# Side-chain changes in a minibinder against a *Lichenicoccus roseus* monooxygenase

The starting design was an 89-residue minibinder that laid its β-sheet across a helical surface of the target, an antibiotic biosynthesis monooxygenase from *Lichenicoccus roseus*. All structures and binding effects described here were computed, and are plausible estimates rather than measurements.

Target sequence: MLEVAVEHKAEFLEMCRLDSVGSTTSEPGCRQFDLLTSDEAPDEVVLFEVYDDKSAFDHHLTTPHYKTFAAAVERLGVKERRVRFLNRHNL

Starting design: GLPFYEKYETKIYNITNPELDEKYKKEMLEIAIKILEEALKNGIKKSKIIIKFKDKEIKVGFEKYKSGMAFAIQDPDGNEFLFFFRKKQ

This is the structural model for those sequences.
Amino acid sequence: MLEVAVEHKAEFLEMCRLDSVGSTTSEPGCRQFDLLTSDEAPDEVVLFEVYDDKSAFDHHLTTPHYKTFAAAVERLGVKERRVRFLNRHNL
Amino acid sequence: GLPFYEKYETKIYNITNPELDEKYKKEMLEIAIKILEEALKNGIKKSKIIIKFKDKEIKVGFEKYKSGMAFAIQDPDGNEFLFFFRKKQ
Repeated sequence: MLEVAVEHKAEFLEMCRLDSVGSTTSEPGCRQFDLLTSDEAPDEVVLFEVYDDKSAFDHHLTTPHYKTFAAAVERLGVKERRVRFLNRHNL
Repeated sequence: GLPFYEKYETKIYNITNPELDEKYKKEMLEIAIKILEEALKNGIKKSKIIIKFKDKEIKVGFEKYKSGMAFAIQDPDGNEFLFFFRKKQ
């Protein structure tokens, strides 16, 4: 769960969209990359990402699209409030 | 014509590598605009394709949103360009 100032949210979502398209286009190990927001918490953005394994996730962190996204997180003052690594049991 | 630039403004996001060779940047942008125009005509909102450029395969992926269209495209040397074409209000 990421927290972004509302005045930066539109630009931040563009950066999230580019990270999503880059990941699903060029990473065979990225299965899903969803962008979620909440009307009840307008400053929150959730990235739901599914990778084949930890090695696929580690590869994602080396990609140009991730590095571009990470720079945007810093530039826009986005706060990473919660990161959860989960096992999916219904695929 | 000019209909694309009347409807969309382009934001270009490059990787932050200062040694990135941008020699194909213009060509990659032109390809993305042509794909965008064809996708809009045919109602295609998302695709992942491989095309040929200078006898090499390049990977292209895009997805359309209400605010615009996001593209990821790799040039023949493997340099990744990220384009966001923001819809004008």

Binder strand 5 set Glu80, Leu82, Phe84 and Arg86 along a patch running from target Pro64 and His65 to Glu14. On binder strand 4, Ala70 and Ala72 faced target Arg17 and Val21. Binder Tyr13, Lys48 and Ser67 added hydrogen bonds. Each variant changed a binder residue in the best design so far, called the parent, and was compared with it.

## 1. Ala70→Leu

Ala70, on strand 4, rested against target Arg17. With leucine there, the design was predicted to bind more weakly. No reliable binding pose emerged, so crowding by the larger side chain was only a possible explanation.

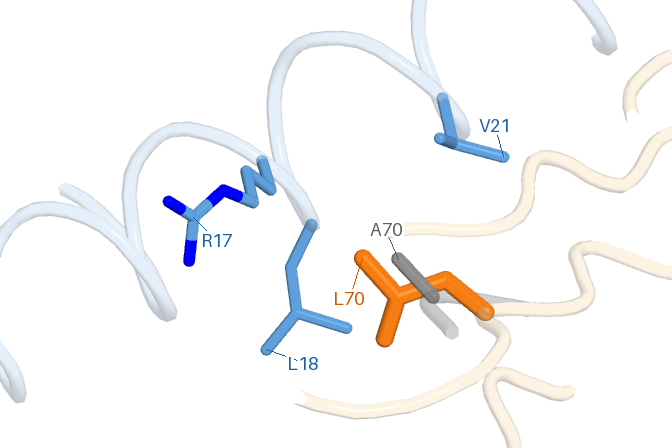
Ala70→Leu, with the old side chain in gray, the new one in orange, and target Arg17, Leu18 and Val21 in blue. Throughout, dashed lines are the polar contacts of just the one model drawn; the text follows the consensus of the predictions, so the two can differ.

## 2. Phe84→Ile

The ring of Phe84, on strand 5, lay against target Glu14, Arg17 and Leu18. The change was computed to be favorable and was carried forward. Isoleucine still met target Glu14 and Leu18, and binder Arg86 gained packing against that glutamate. However, target Arg17 lost its contact with this position and its hydrogen bond to binder Ser67, so the contacts did not readily explain the gain.

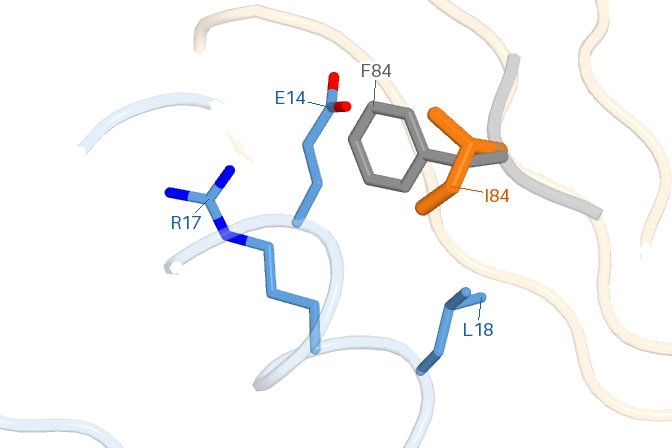
Phe84→Ile beside target Glu14, Arg17 and Leu18.

## 3. Ile84→Tyr

Ile84 touched target Glu14 and Leu18. The tyrosine variant was a better predicted binder and became the parent. Tyr84 kept these contacts and both packed against and hydrogen-bonded to target Arg17. Binder Ser67 regained its bond to that arginine, and binder Asn14 formed one to target Thr68. A ring tipped with a hydroxyl probably suited this partly hydrophobic, partly charged patch.

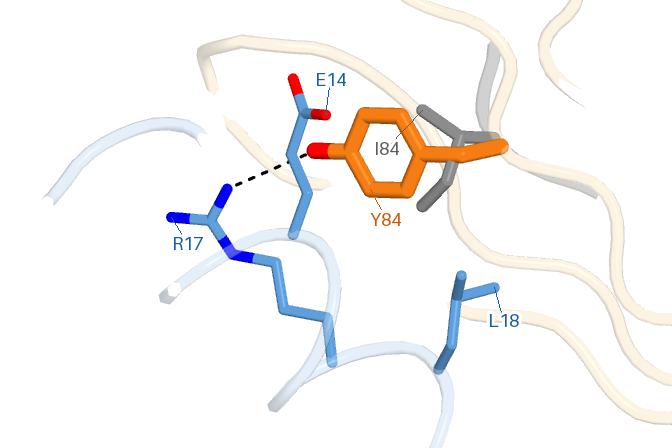
Ile84→Tyr with target Glu14, Arg17 and Leu18.

## 4. Arg86→His

On strand 5, Arg86 formed a salt bridge with target Glu14. Histidine was predicted to be deleterious. It touched and hydrogen-bonded to the glutamate, but the salt bridge disappeared, as did the bond from binder Asn14 to target Thr68. A shorter, mostly neutral side chain was presumably a poorer partner for the carboxylate.

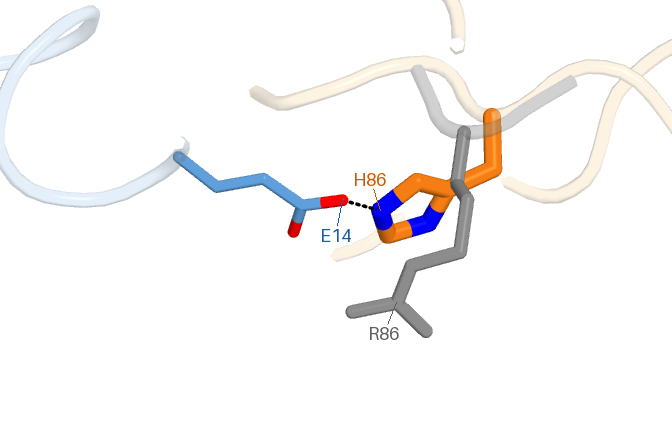
Arg86→His opposite target Glu14.

## 5. Ala72→His

The methyl group of Ala72, on strand 4, contacted target Val21. This variant was a far poorer predicted binder and could not be placed on the target with confidence. Burying a polar imidazole without suitable hydrogen-bond partners may have been costly.

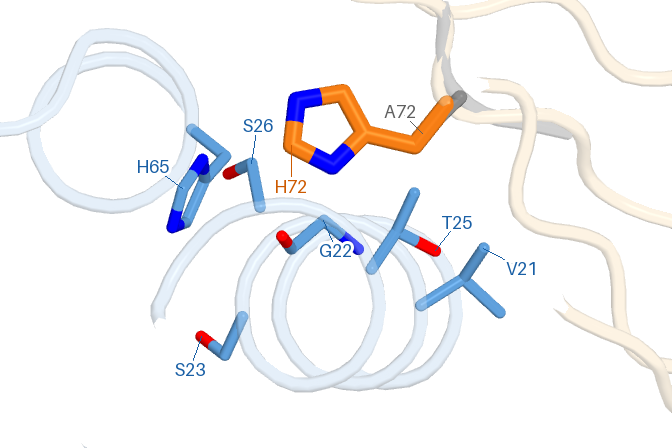
Ala72→His, laid onto the parent's pose, near target Val21, Gly22, Thr25, Ser26 and His65.

## 6. Glu63→Tyr

Glu63, on strand 3, only grazed target Val21. The change was predicted to be neutral and was not kept. Tyrosine packed against target Val21 and hydrogen-bonded to target Thr24, while binder Asn14, Ala70 and Leu82 lost some packing. The gains and losses may have cancelled.

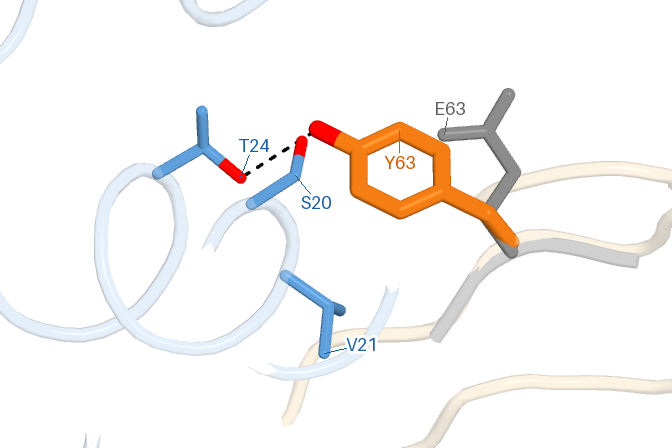
Glu63→Tyr alongside target Ser20, Val21 and Thr24.

## 7. Glu80→Met

Glu80, on strand 5, lay against target Pro64 and His65, hydrogen-bonding to the histidine's backbone and side chain. Predicted binding was about the same with methionine, and the parent was retained. Met80 touched only target Pro64, and binder Asn14 let go of target Thr68. Compensation may have come from a new salt bridge between binder Lys11 and target Glu11, and from binder Ile15 meeting target Pro64 and Thr68.

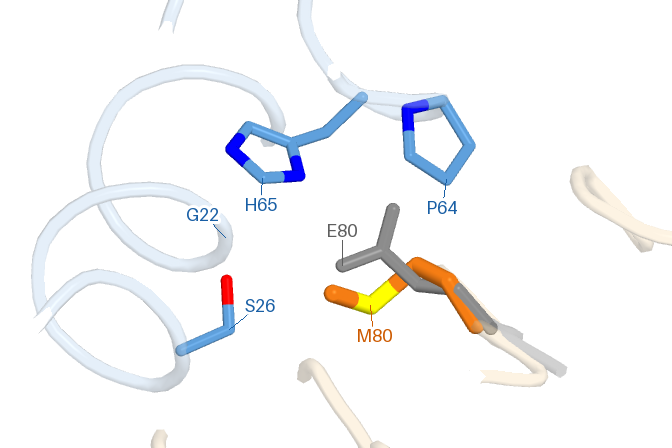
Glu80→Met near target Gly22, Ser26, Pro64 and His65.

## 8. Lys59→Gln

Lys59, on strand 3, made marginal contact with target Thr25 and Ser26. Glutamine was computed to make little difference and was not adopted. It packed against target Thr25 and hydrogen-bonded to its backbone, a bond that perhaps only replaced one with water.

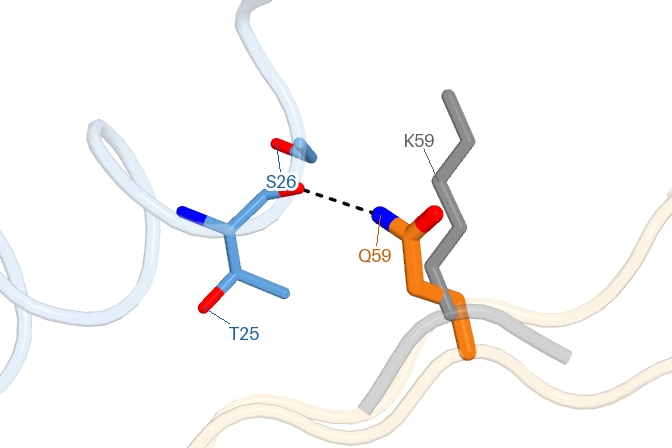
Lys59→Gln next to target Thr25 and Ser26.

## 9. Ala72→Phe

In the parent, Ala72 still packed only against target Val21. The phenylalanine variant was predicted to bind more tightly and became the new parent. Its ring spanned target Val21, Gly22, Thr25, Ser26 and His65, although binder Ala70 and Gln74 gave up some packing. It probably filled a hollow over the target glycine, which has no side chain. The contrast with histidine suggested that a ring here needed to be nonpolar.

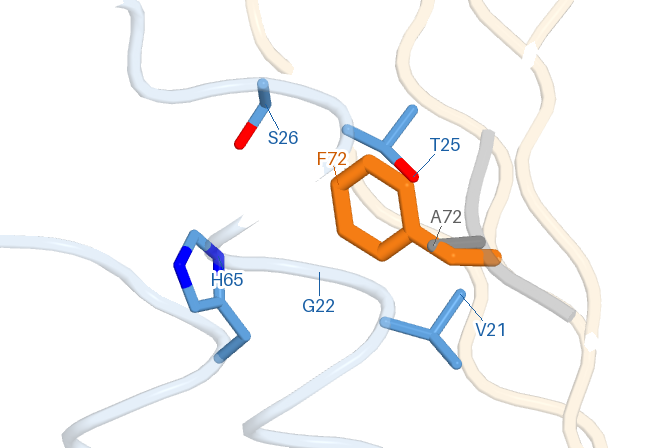
Ala72→Phe among target Val21, Gly22, Thr25, Ser26 and His65.

## 10. Tyr84→Phe

Tyr84 contacted target Glu14, Arg17 and Leu18 and hydrogen-bonded to the arginine. Removing its hydroxyl was computed to be unfavorable. Phenylalanine no longer reached target Leu18, and target Arg17 lost its hydrogen bonds to both this position and binder Ser67. The hydroxyl likely supported that polar network, though this did not explain why isoleucine had also outperformed phenylalanine.

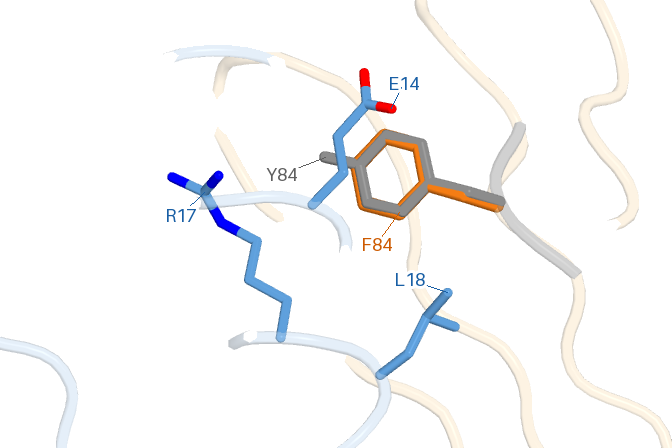
Tyr84→Phe facing target Glu14, Arg17 and Leu18.

## 11. Phe72→Ile

Phe72 covered target Val21, Gly22, Thr25, Ser26 and His65. Isoleucine gave a poorer predicted binder. It retained target Val21, Gly22 and Thr25 but fell short of the others, suggesting that this position rewarded reach as well as hydrophobicity.

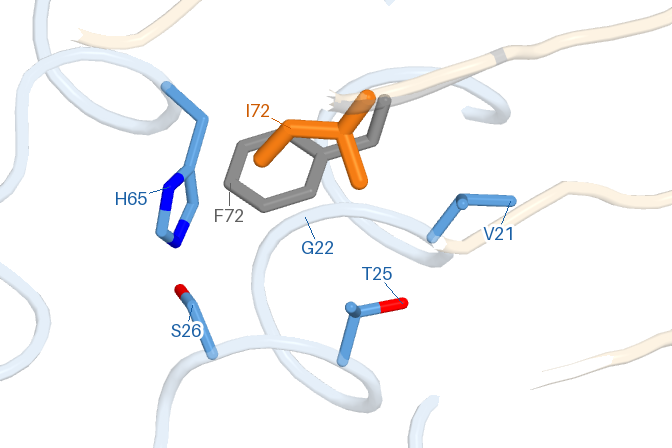
Phe72→Ile with target Val21, Gly22, Thr25, Ser26 and His65.

## 12. Val60→Pro

Val60, within strand 3, scarcely reached target Thr25. Proline was predicted to be strongly deleterious, and no dependable pose was obtained. Because proline lacks an amide hydrogen and restricts the backbone, it may have distorted the sheet that formed the binding face.

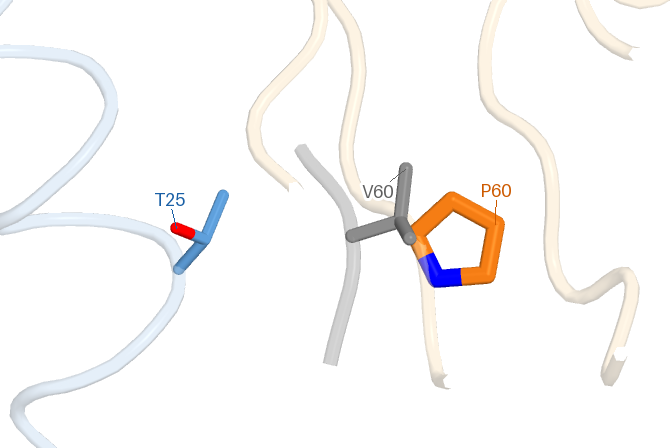
Val60→Pro near target Thr25.

## 13. Phe83→Trp

Phe83, on strand 5, only brushed target Leu18. The variant was predicted to bind about as tightly as the parent and was set aside. Tryptophan remained just as peripheral, while binder Tyr84 lost its packing against that leucine. Side chains alternate along a strand, so this one probably pointed away from the interface.

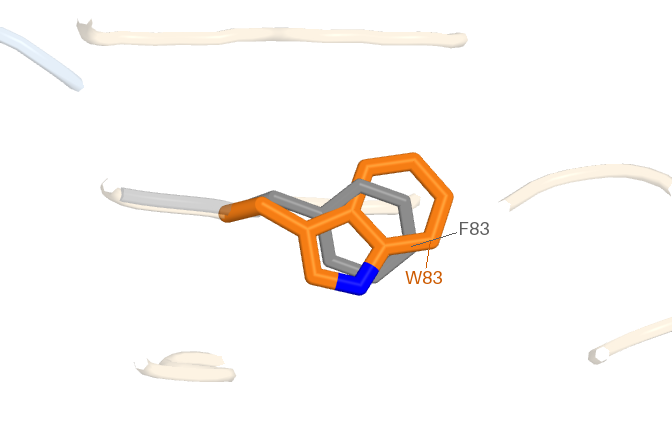
Phe83→Trp, with no target residue close enough to be drawn.

## 14. Phe62→Tyr

On strand 3, Phe62 had only glancing contact with target Val21. Adding a hydroxyl was computed to be highly unfavorable and left the pose uncertain. Interface contacts did not account for this, but a polar group in the binder's own core could have disturbed its fold.

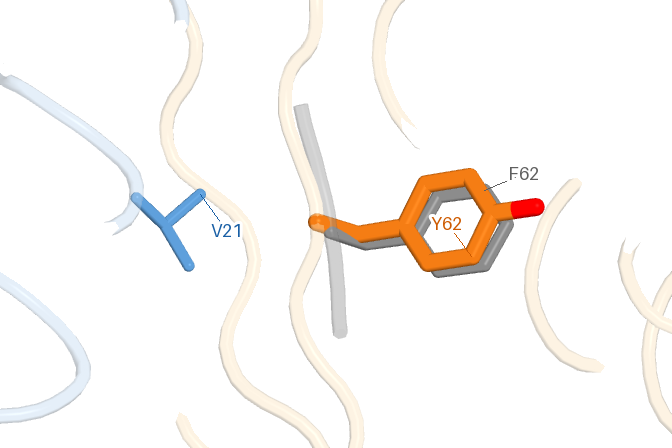
Phe62→Tyr, laid onto the parent's pose, near target Val21.

## 15. Leu82→Phe

Leu82, on strand 5, sat against target Leu18, His65 and Thr68. The variant was predicted to bind much more weakly. Phenylalanine kept target Leu18 and His65 but lost Thr68, and binder Phe72 no longer touched target His65. The neighboring rings may have competed for space.

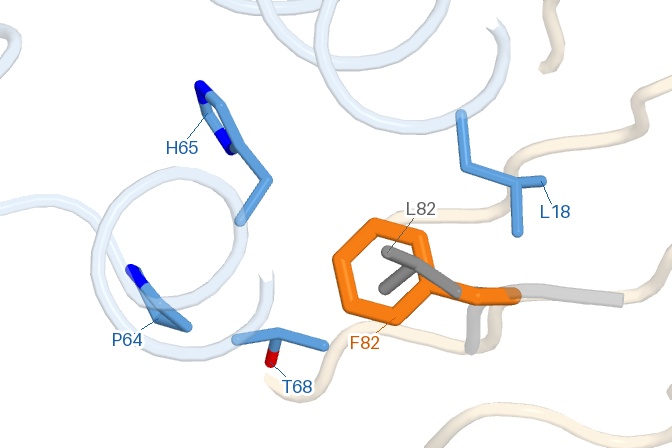
Leu82→Phe amid target Leu18, Pro64, His65 and Thr68.

## 16. Glu80→Val

Glu80 still contacted target Pro64 and His65, with hydrogen bonds to the latter. Valine was predicted to be neutral, leaving the parent in place. It touched only target Pro64, while binder Lys59 gained packing against target Thr25 and binder Arg86 lost packing against target Glu14. Together with the methionine variant, this implied that the glutamate's hydrogen bonds brought little net benefit.

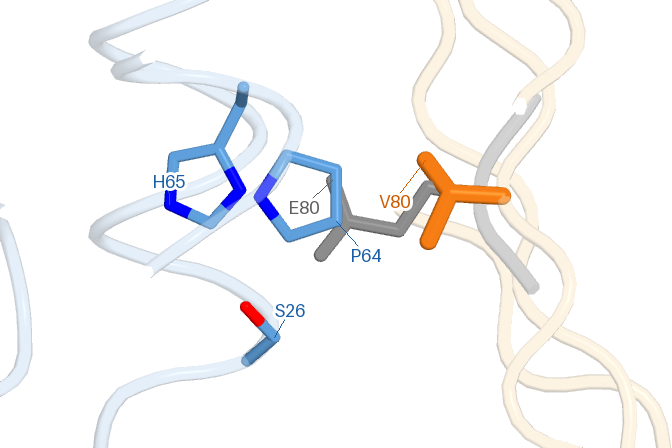
Glu80→Val beside target Ser26, Pro64 and His65.

## The final design and what the target favored

The best design carried Ala72→Phe + Phe84→Tyr, the latter reached by way of isoleucine. It was a far better predicted binder than the starting design, and its interface was modelled with confidence.

Final design: GLPFYEKYETKIYNITNPELDEKYKKEMLEIAIKILEEALKNGIKKSKIIIKFKDKEIKVGFEKYKSGMAFFIQDPDGNEFLFYFRKKQ

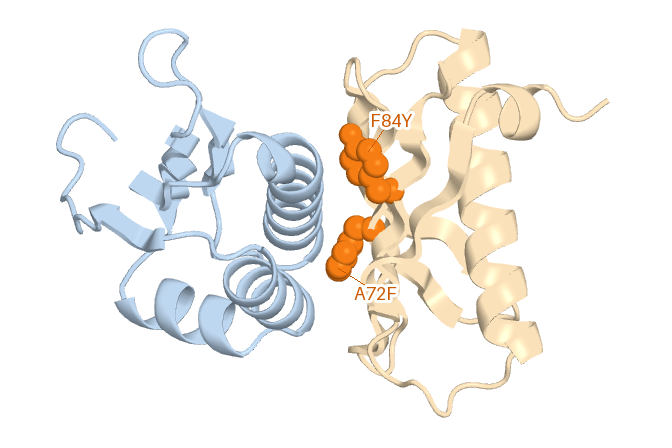
The final complex, with the target in pale blue, the binder in pale orange, and binder Phe72 and Tyr84 as orange spheres.

The predictions favored an interface carried by binder strands 4 and 5. Position 72 did best with a nonpolar ring reaching from target Val21 to His65, and position 82 with leucine against target Leu18, His65 and Thr68. At the charged end of the site, they favored tyrosine at binder position 84, hydrogen-bonded to target Arg17, and arginine at position 86, paired with target Glu14.

The predictions argued against leucine at binder position 70, histidine at 72 or 86, and phenylalanine at 82. They also strongly disfavored proline at 60 and tyrosine at 62, positions that probably supported the fold. The changes tried at binder positions 59, 63, 80 and 83 were tolerated but did not improve predicted binding, even when they added a hydrogen bond.